A nanobody against an iron-sulfur cluster assembly accessory protein

We start with a nanobody that sits against the strands of its target and reaches over to a neighbouring helix, using all three CDRs and part of its framework. The target is an iron-sulfur cluster assembly accessory protein from Nitrososphaerota, and our sequence may be just one domain of it. Every structure and outcome here comes from a prediction model, and none has been tested in the lab.

The target: MESFRITLTERAARKIKEYLASEGEGLALRVFIAGQGCCGYKYGMALDDEALEGDVVIHNNGVKIVVDKYSAQVLDNSEIDYIEDERGSGFTVKNPNEQSTCSCGGHHHALE

The starting nanobody: EVQLVESGGGLVQAGGSLRLSCVASGIDISRNILAWYRQPPGNERDWVATIFKKQKDYADSVKGRFTVSRDNAKNTLYLQMNSLEPEDTATYYCWDRSDQIWGQGTLVTVSS

The two are predicted to dock like this:
């Protein structure tokens, strides 16, 4: 079986460890595909105290990460970062497996 | 026996509201990743909303109009649909990603 990999940047890991410390012991980061939007995947992240049957469990940068089996099929080699800018702060996912053609505008030959 | 059963669909005028329910039996959905999908007539199933614990995510086309929620005591997933448009006409399905179980669907028809 090939190894599943998901990577946290130092910024992301530090921020997640802050949440884990404040929320209690035994928690992991759950990362999942919330759905597919018009121009790519929508990602979800939450703290979770229990892995579900079939979950992939990994450790990266000092954080326990759990991913459901459906999401794991498409999240391999993804990188999670934490970004702070003038509009706010949050986690981002860079997913090399994401292949989307933005078509929500209907801007192809079908308009003719 | 494990089942998800949707209800609450029907005919509604544009601008109206409906609340869909998805009752789970045979499983406890309180810790699962749950979603609503919809299938417009003649089209593929599209993602609508996902809920995990307090995390909620929405497709861009319904954000601001639809709200996903859950009542763990009743083992029930909800979709509140406001400001309905004819484009929302579809069969709506609930999905338990964690157990890979789909409901049977409930039809929503929005007339102009």
């Amino acid at each position: 079986m090939e190894s599943f990999r998901i990577t946290l940047t130092e910024r992301a890991a530090r921020k997640i460890k802050e949440y884990l410390a404040s929320e209690g012991e035994g928690l992991a980061l759950r990362v999942f595909i919330a759905g597919q939007g018009c121009c790519g995947y929508k990602y979800g992240m939450a703290l979770d105290d229990e892995a579900l049957e079939g979950d992939v469990v990994i450790h990266n940068n000092g954080v326990k990460i759990v991913v459901d089996k459906y999401s794991a099929q498409v999240l391999d080699n993804s990188e999670i970062d934490y970004i702070e800018d003038e509009r706010g702060s949050g986690f981002t996912v860079k997913n090399p497996n994401e292949q989307s053609t933005c078509s929500c505008g209907g801007h192809h030959h079908a308009l003719e | 026996e494990v089942q998800l059963v949707e209800s609450g669909g029907g005919l509604v005028q544009a601008g109206g509201s409906l609340r869909l329910s998805c009752v789970a039996s045979g499983i406890d959905i309180s810790r699962n990743i749950l979603a609503w999908y919809r299938q417009p007539p003649g089209n593929e199933r599209d993602w609508v909303a996902t809920i995990f614990k307090k995390q909620k995510d929405y497709a861009d086309s319904v954000k601001g109009r639809f709200t996903v929620s859950r009542d763990n005591a009743k083992n029930t997933l909800y979709l509140q649909m406001n400001s309905l448009e004819p484009e929302d006409t579809a069969t709506y399905y609930c999905w338990d990603r964690s157990d890979q179980i789909w409901g049977q669907g409930t039809l929503v028809t929005v007339s102009s």

Residues are numbered sequentially along each chain, not by an antibody scheme. The binder's W47 and T50 hydrogen bond to the backbone of target A34, and its I33 and F52 rest on target F32. Binder R31 and K53 form salt bridges in an acidic stretch of the target, D48 to E50, while binder D60 pairs with target K42. From CDR3, R97 hydrogen bonds to the backbone of the target's own I33 and leans on the helix at Y70. Each round makes one mutation in the running best and is compared with it.

We begin in CDR1, with I to V at position 33. By the model, this design is much less likely to bind. The isoleucine lies against target F32 and D68, and with valine the model finds no placement it trusts. Losing one carbon may loosen the fit in this design, but without a reliable structure we cannot say why the cost is so large. We keep the isoleucine.

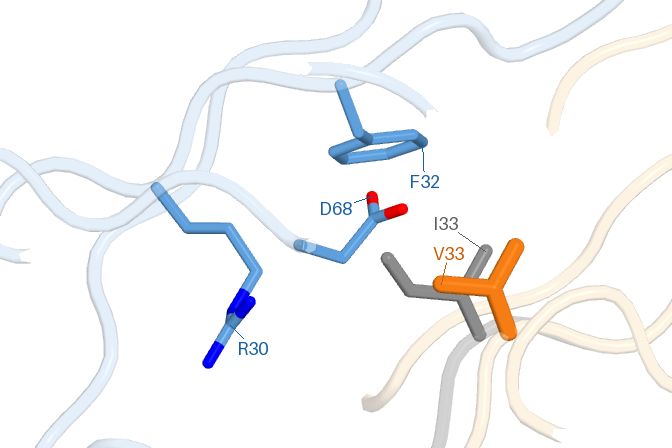
I to V at position 33 near target R30, F32 and D68, with the old side chain gray, the new one orange and target residues blue. In every panel, a dashed line is a polar contact in that particular model; only those that persist from model to model count as bonds in the text.

Next comes R to G at position 97, in CDR3, and the predicted chance of binding hardly moves. Glycine gives up the hydrogen bond to the target's I33 backbone and only grazes Y70. The nanobody also shifts: its Y37 finds the backbone of target Q36, and its D60 lets go of target K42. That rearrangement may offset the loss, so we cannot conclude that the position is unimportant. Arginine stays.

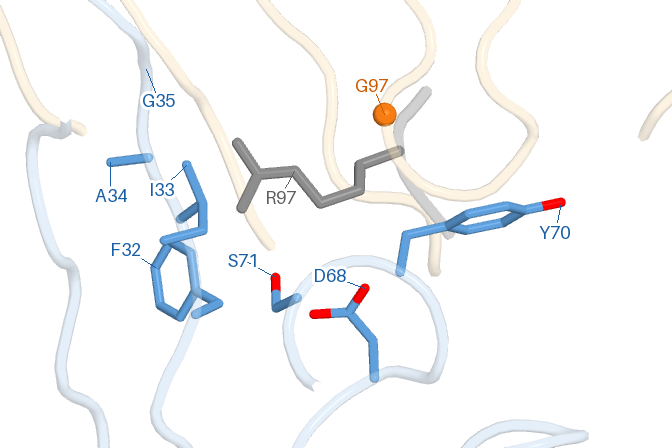
R to G at position 97, with target F32 through G35, D68, Y70 and S71.

In CDR2 we try F to R at position 52. The model rates it about as likely to bind. Phenylalanine contacts target R30, F32, A46 and D48. Arginine still lies along R30 and F32, reaches L52, forms a salt bridge with D48 and hydrogen bonds to the E50 backbone. But it brings positive charge close to target R30, and binder R31 loses D49 as binder K53 gains E50. The trades seem to cancel, and the running best is unchanged.

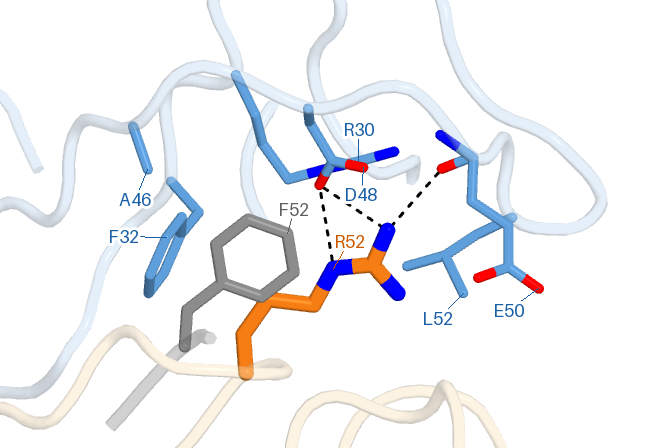
F to R at position 52, with target R30, F32, A46, D48, E50 and L52.

At the same site, F to H at position 52 leaves the nanobody less likely to bind, by the model. Histidine touches target R30 and hydrogen bonds to D48, and binder R31 again loses D49. Unlike phenylalanine and arginine, it does not cover target F32, which suggests that reaching that ring matters. We stay with phenylalanine.

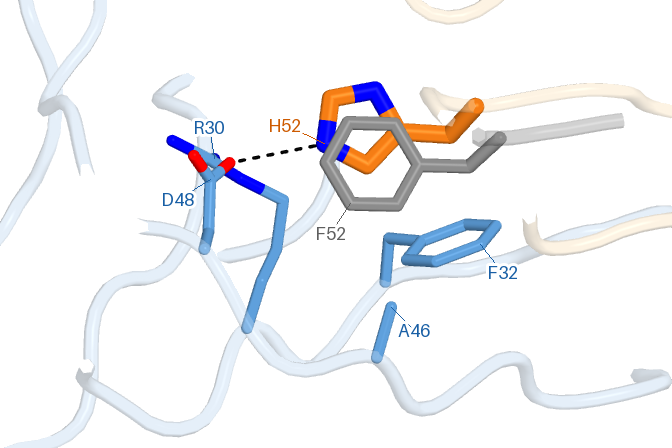
F to H at position 52, with target R30, F32, A46 and D48.

Further along CDR2 is Y to V at position 58, which makes no real difference to the prediction. Both side chains merely brush target K42, so there is apparently little to lose or gain. The mutation is not kept.

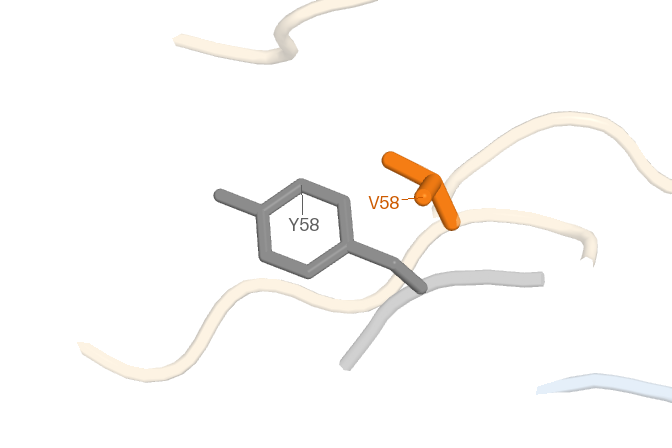
Y to V at position 58, with no target residue near enough to draw.

Now take K to V at position 53, also in CDR2. Binding becomes far less likely in the model. The lysine forms salt bridges with target D48 and D49 and hydrogen bonds to the L47 backbone. A short, nonpolar valine side chain can do neither, and no dependable pose emerges. The lysine, which we retain, probably helps anchor this edge.

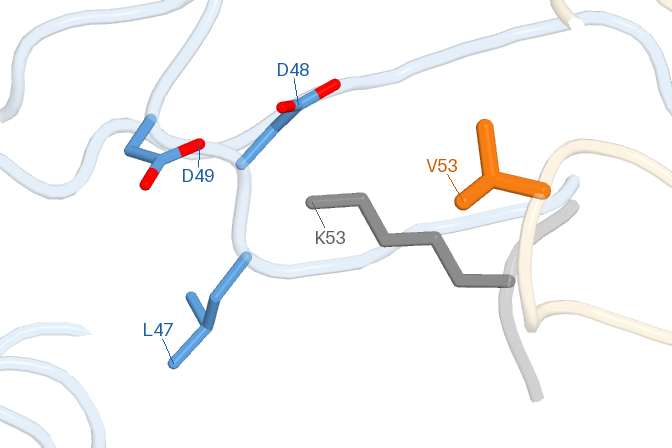
K to V at position 53, with target L47, D48 and D49.

Back in CDR3, we make S to N at position 98. This design is more likely to bind, by the model, and becomes the running best. Serine only skims target L52, and asparagine skims L52 and Y70. The clearer change is next door, where binder R97 gains a salt bridge with target D68. The benefit may therefore be indirect, through how the loop sits.

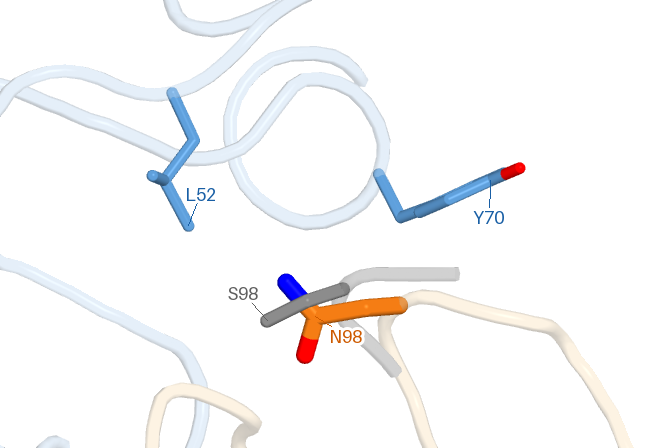
S to N at position 98, with target L52 and Y70.

With N98 in place, R to L at position 31 in CDR1 lowers the predicted likelihood of binding. Arginine pairs with target E50 and rests on L52, whereas leucine makes only faint contact with E50. Binder K53 also loses its salt bridges to target D48 and D49. Removing one charge seems to loosen the hold on the whole acidic stretch, so arginine remains.

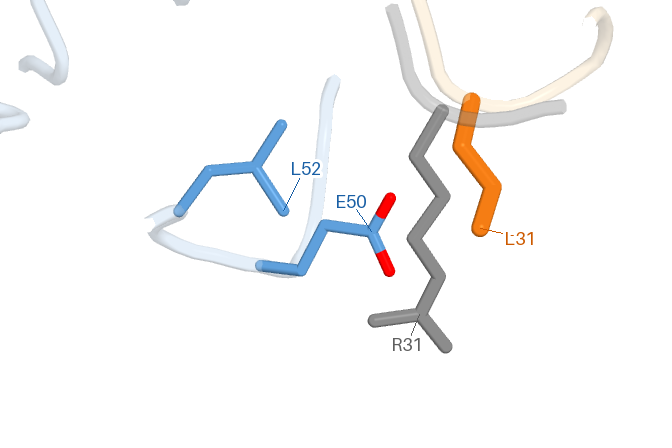
R to L at position 31, with target E50 and L52.

We return to CDR3 for R to E at position 97, and the model finds binding less likely. In the running best, arginine bonds to the target's I33 backbone and S71, pairs with D68 and lies against Y70. Glutamate keeps none of this and puts a negative charge near D68, where repulsion plausibly adds to the cost. We set it aside.

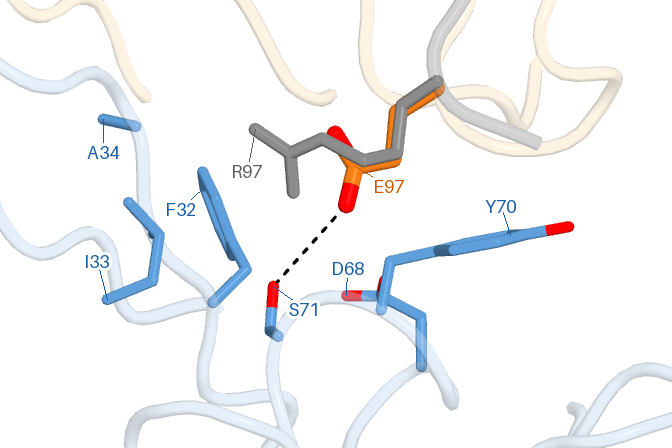
R to E at position 97, with target F32, I33, A34, D68, Y70 and S71.

What about R to V at position 97? By the model, it is less likely to bind than the running best. Valine preserves contact with target Y70 but loses the polar links to target I33, D68 and S71, and binder K63 ends up near the like-charged target K42. Nonpolar contact alone seems insufficient in this pose, and we drop the mutation.

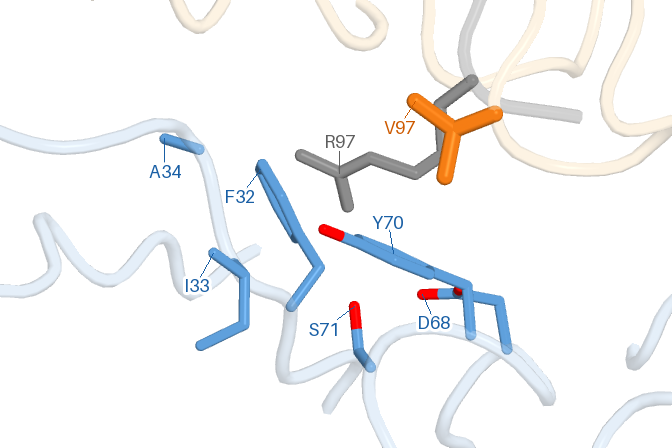
R to V at position 97, with target F32, I33, A34, D68, Y70 and S71.

In CDR2, K to N at position 53 gives a design the model considers less likely to bind. The salt bridges to target D48 and D49 give way to glancing contact with L47 and D48. Asparagine is polar, but it apparently lacks the reach and charge this site rewards. Lysine stays.

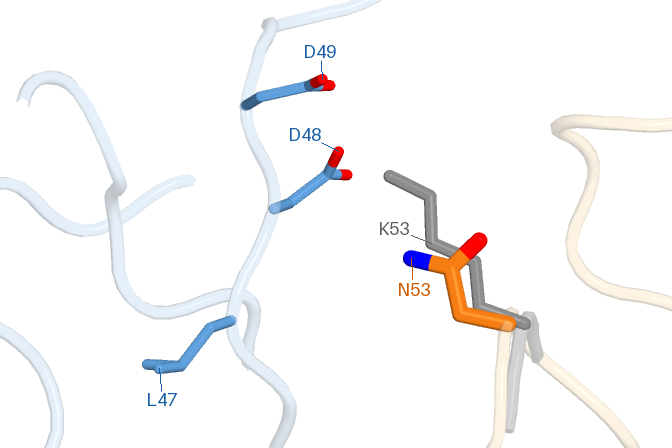
K to N at position 53, with target L47, D48 and D49.

With K to T at position 53, the modelled chance of binding falls. Threonine makes no lasting contact with the target where lysine pairs with D48 and D49. Like valine and asparagine, it is short and neutral, which again points to the value of a long, positive side chain. The running best stands.

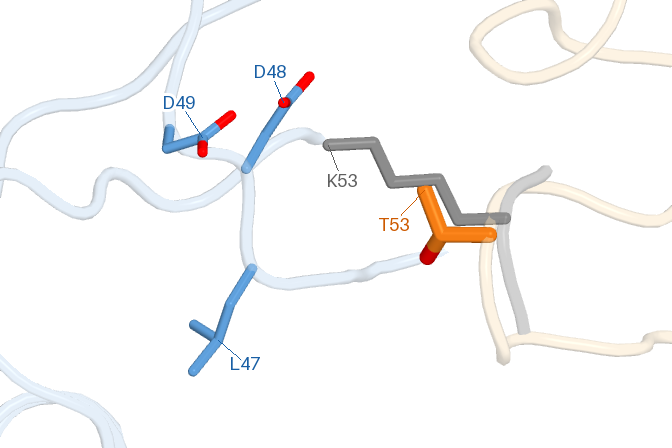
K to T at position 53, with target L47, D48 and D49.

Then comes R to Q at position 97 in CDR3, which the model makes more likely to bind. Glutamine keeps the hydrogen bonds to the target's I33 backbone and S71, stays against Y70, and replaces the D68 salt bridge with a hydrogen bond. So the site seems to value hydrogen bond donors without needing a charge. Elsewhere, binder F52, K53 and D60 lose their links to target D48, D49 and K42 respectively, so the contacts alone do not explain the gain. This is our new running best.

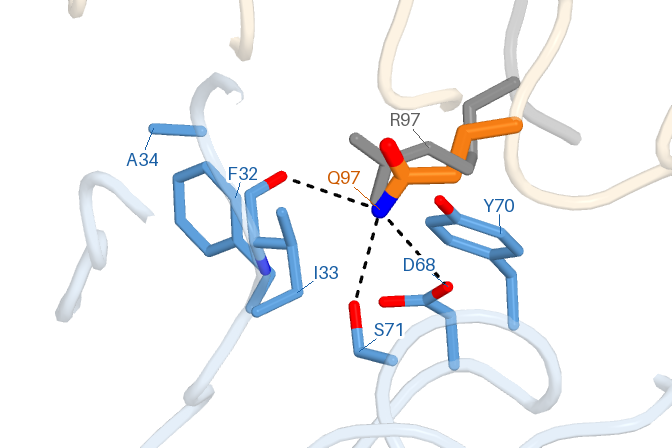
R to Q at position 97, with target F32, I33, A34, D68, Y70 and S71.

On a design carrying Q97 and N98, we make D to F at position 57, in CDR2. The nanobody is more likely to bind, by the model. Aspartate touches only target A34, while phenylalanine spreads across F32, A34 and G44, and binder Q55 gains a hydrogen bond to the backbone of target M45. Alanine and glycine leave room on the face of the strands, and a flat nonpolar ring probably suits that surface better than a charge. We carry F57 forward.

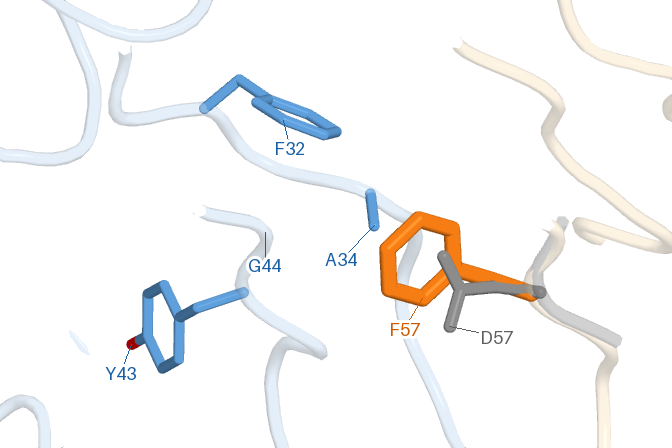
D to F at position 57, with target F32, A34, Y43 and G44.

Nearby in CDR2, K to R at position 54 leaves the predicted chance of binding about level. Neither residue holds on to the target, and the charge is the same. Binder W95 loses its contact with target Y70, at no evident cost. We keep the lysine.

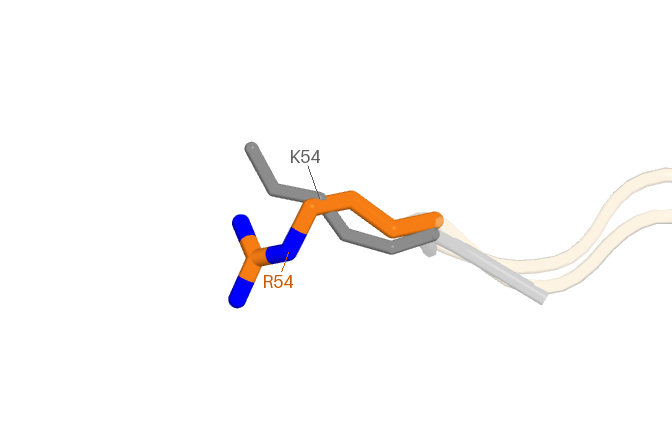
K to R at position 54, with no target residue near enough to draw.

In CDR3 we try Q to M at position 97. The model judges this much less likely to bind. Methionine is similar in length but cannot reproduce glutamine's hydrogen bonds, and it only brushes target I33, D68, Y70 and S71. Binder I33 also slips off target D68, and binder W95 off target Y70. Polar bonds at 97 appear to steady the surrounding interface in this pose, so glutamine stays.

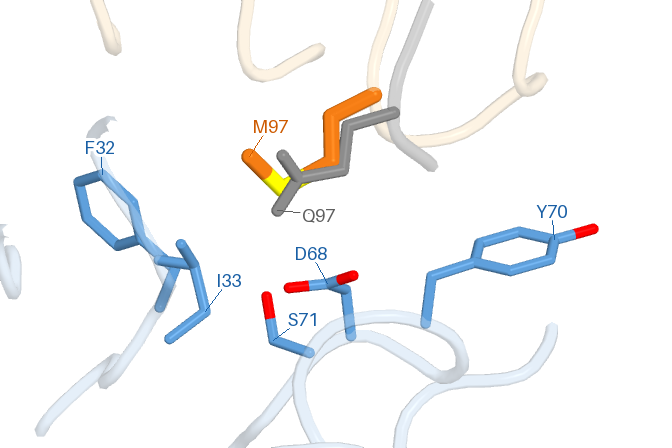
Q to M at position 97, with target F32, I33, D68, Y70 and S71.

At the base of CDR3, W to G at position 95 makes binding less likely in the model. Tryptophan rests on target Y70, while glycine has no stable contact, although binder D60 regains target K42. Since the Y70 contact also vanishes harmlessly with the mutation at 54, the large ring may matter for supporting the loop as well. We retain it.

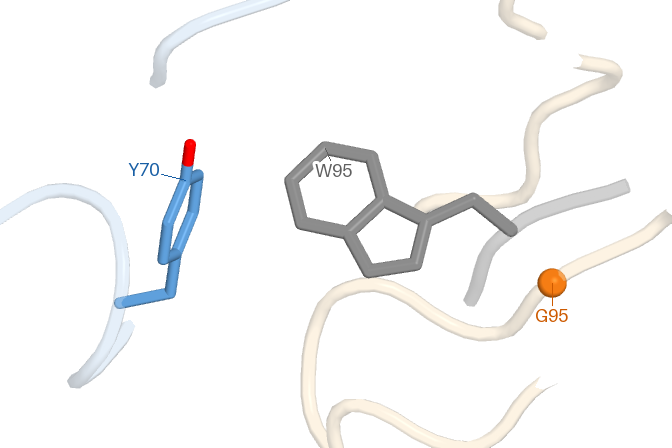
W to G at position 95, with target Y70.

For D to N at position 99, also in CDR3, the model sees binding as neither more nor less likely. Neither side chain has a consistent partner on the target, so the charge here seems to matter little. The running best is unchanged.

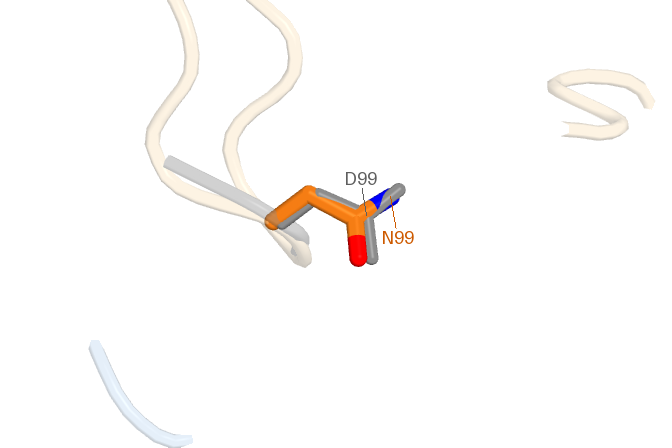
D to N at position 99, with no target residue near enough to draw.

We revisit I to V at position 33 in CDR1, now alongside F57, Q97 and N98. By the model, it is about as likely to bind as the running best. Valine stays on target F32 but loses D68, and binder R31 no longer lies against target E50. The mutation that was so costly in the starting design is tolerated here, perhaps because the rest of the interface now holds the pose. With nothing gained, we keep isoleucine.

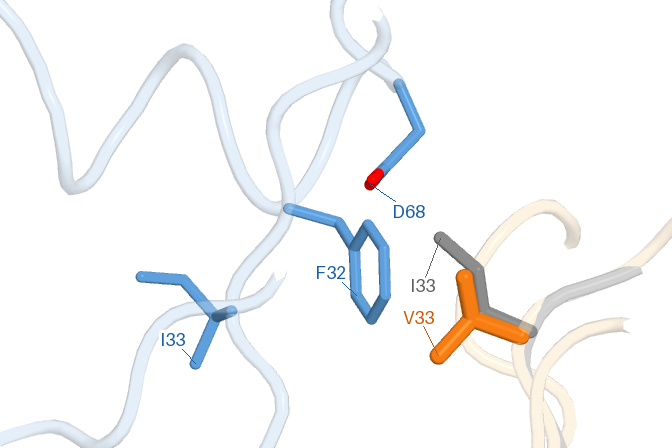
I to V at position 33, with target F32, I33 and D68.

The overall best design carries S to N at position 98, R to Q at position 97 and D to F at position 57. By the model, it is far more likely to bind than the start, and its interface is predicted with confidence.

Its sequence: EVQLVESGGGLVQAGGSLRLSCVASGIDISRNILAWYRQPPGNERDWVATIFKKQKFYADSVKGRFTVSRDNAKNTLYLQMNSLEPEDTATYYCWDQNDQIWGQGTLVTVSS

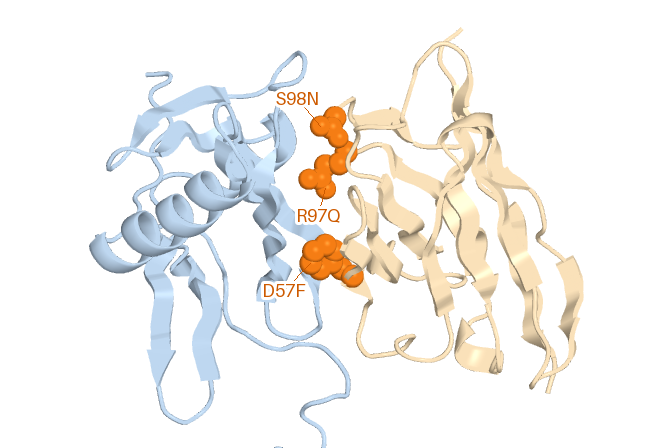
The final complex, with the target pale blue, the binder pale orange and the side chains that differ from the start as orange spheres.

So what does this target want? On the strands around target F32 and A34, the predictions favor nonpolar cover from binder I33, F52 and F57, although arginine can stand in at 52. Binder W47 and T50 hold the A34 backbone, but neither is varied here. At the acidic stretch, the predictions favor long, positive side chains, with binder K53 facing target D48 and binder R31 facing target E50. By the helix, they favor glutamine at binder position 97, hydrogen bonding to the target's I33 backbone, D68 and S71, with asparagine at 98 and tryptophan at 95.

They argue against short, neutral residues at binder position 53, leucine at 31, histidine at 52 and glycine at 95, and against glutamate, valine or methionine at 97. Positions 54, 58 and 99 are indifferent to the mutations tried. And as valine at 33 shows, the predicted cost of a mutation can depend on the design that carries it.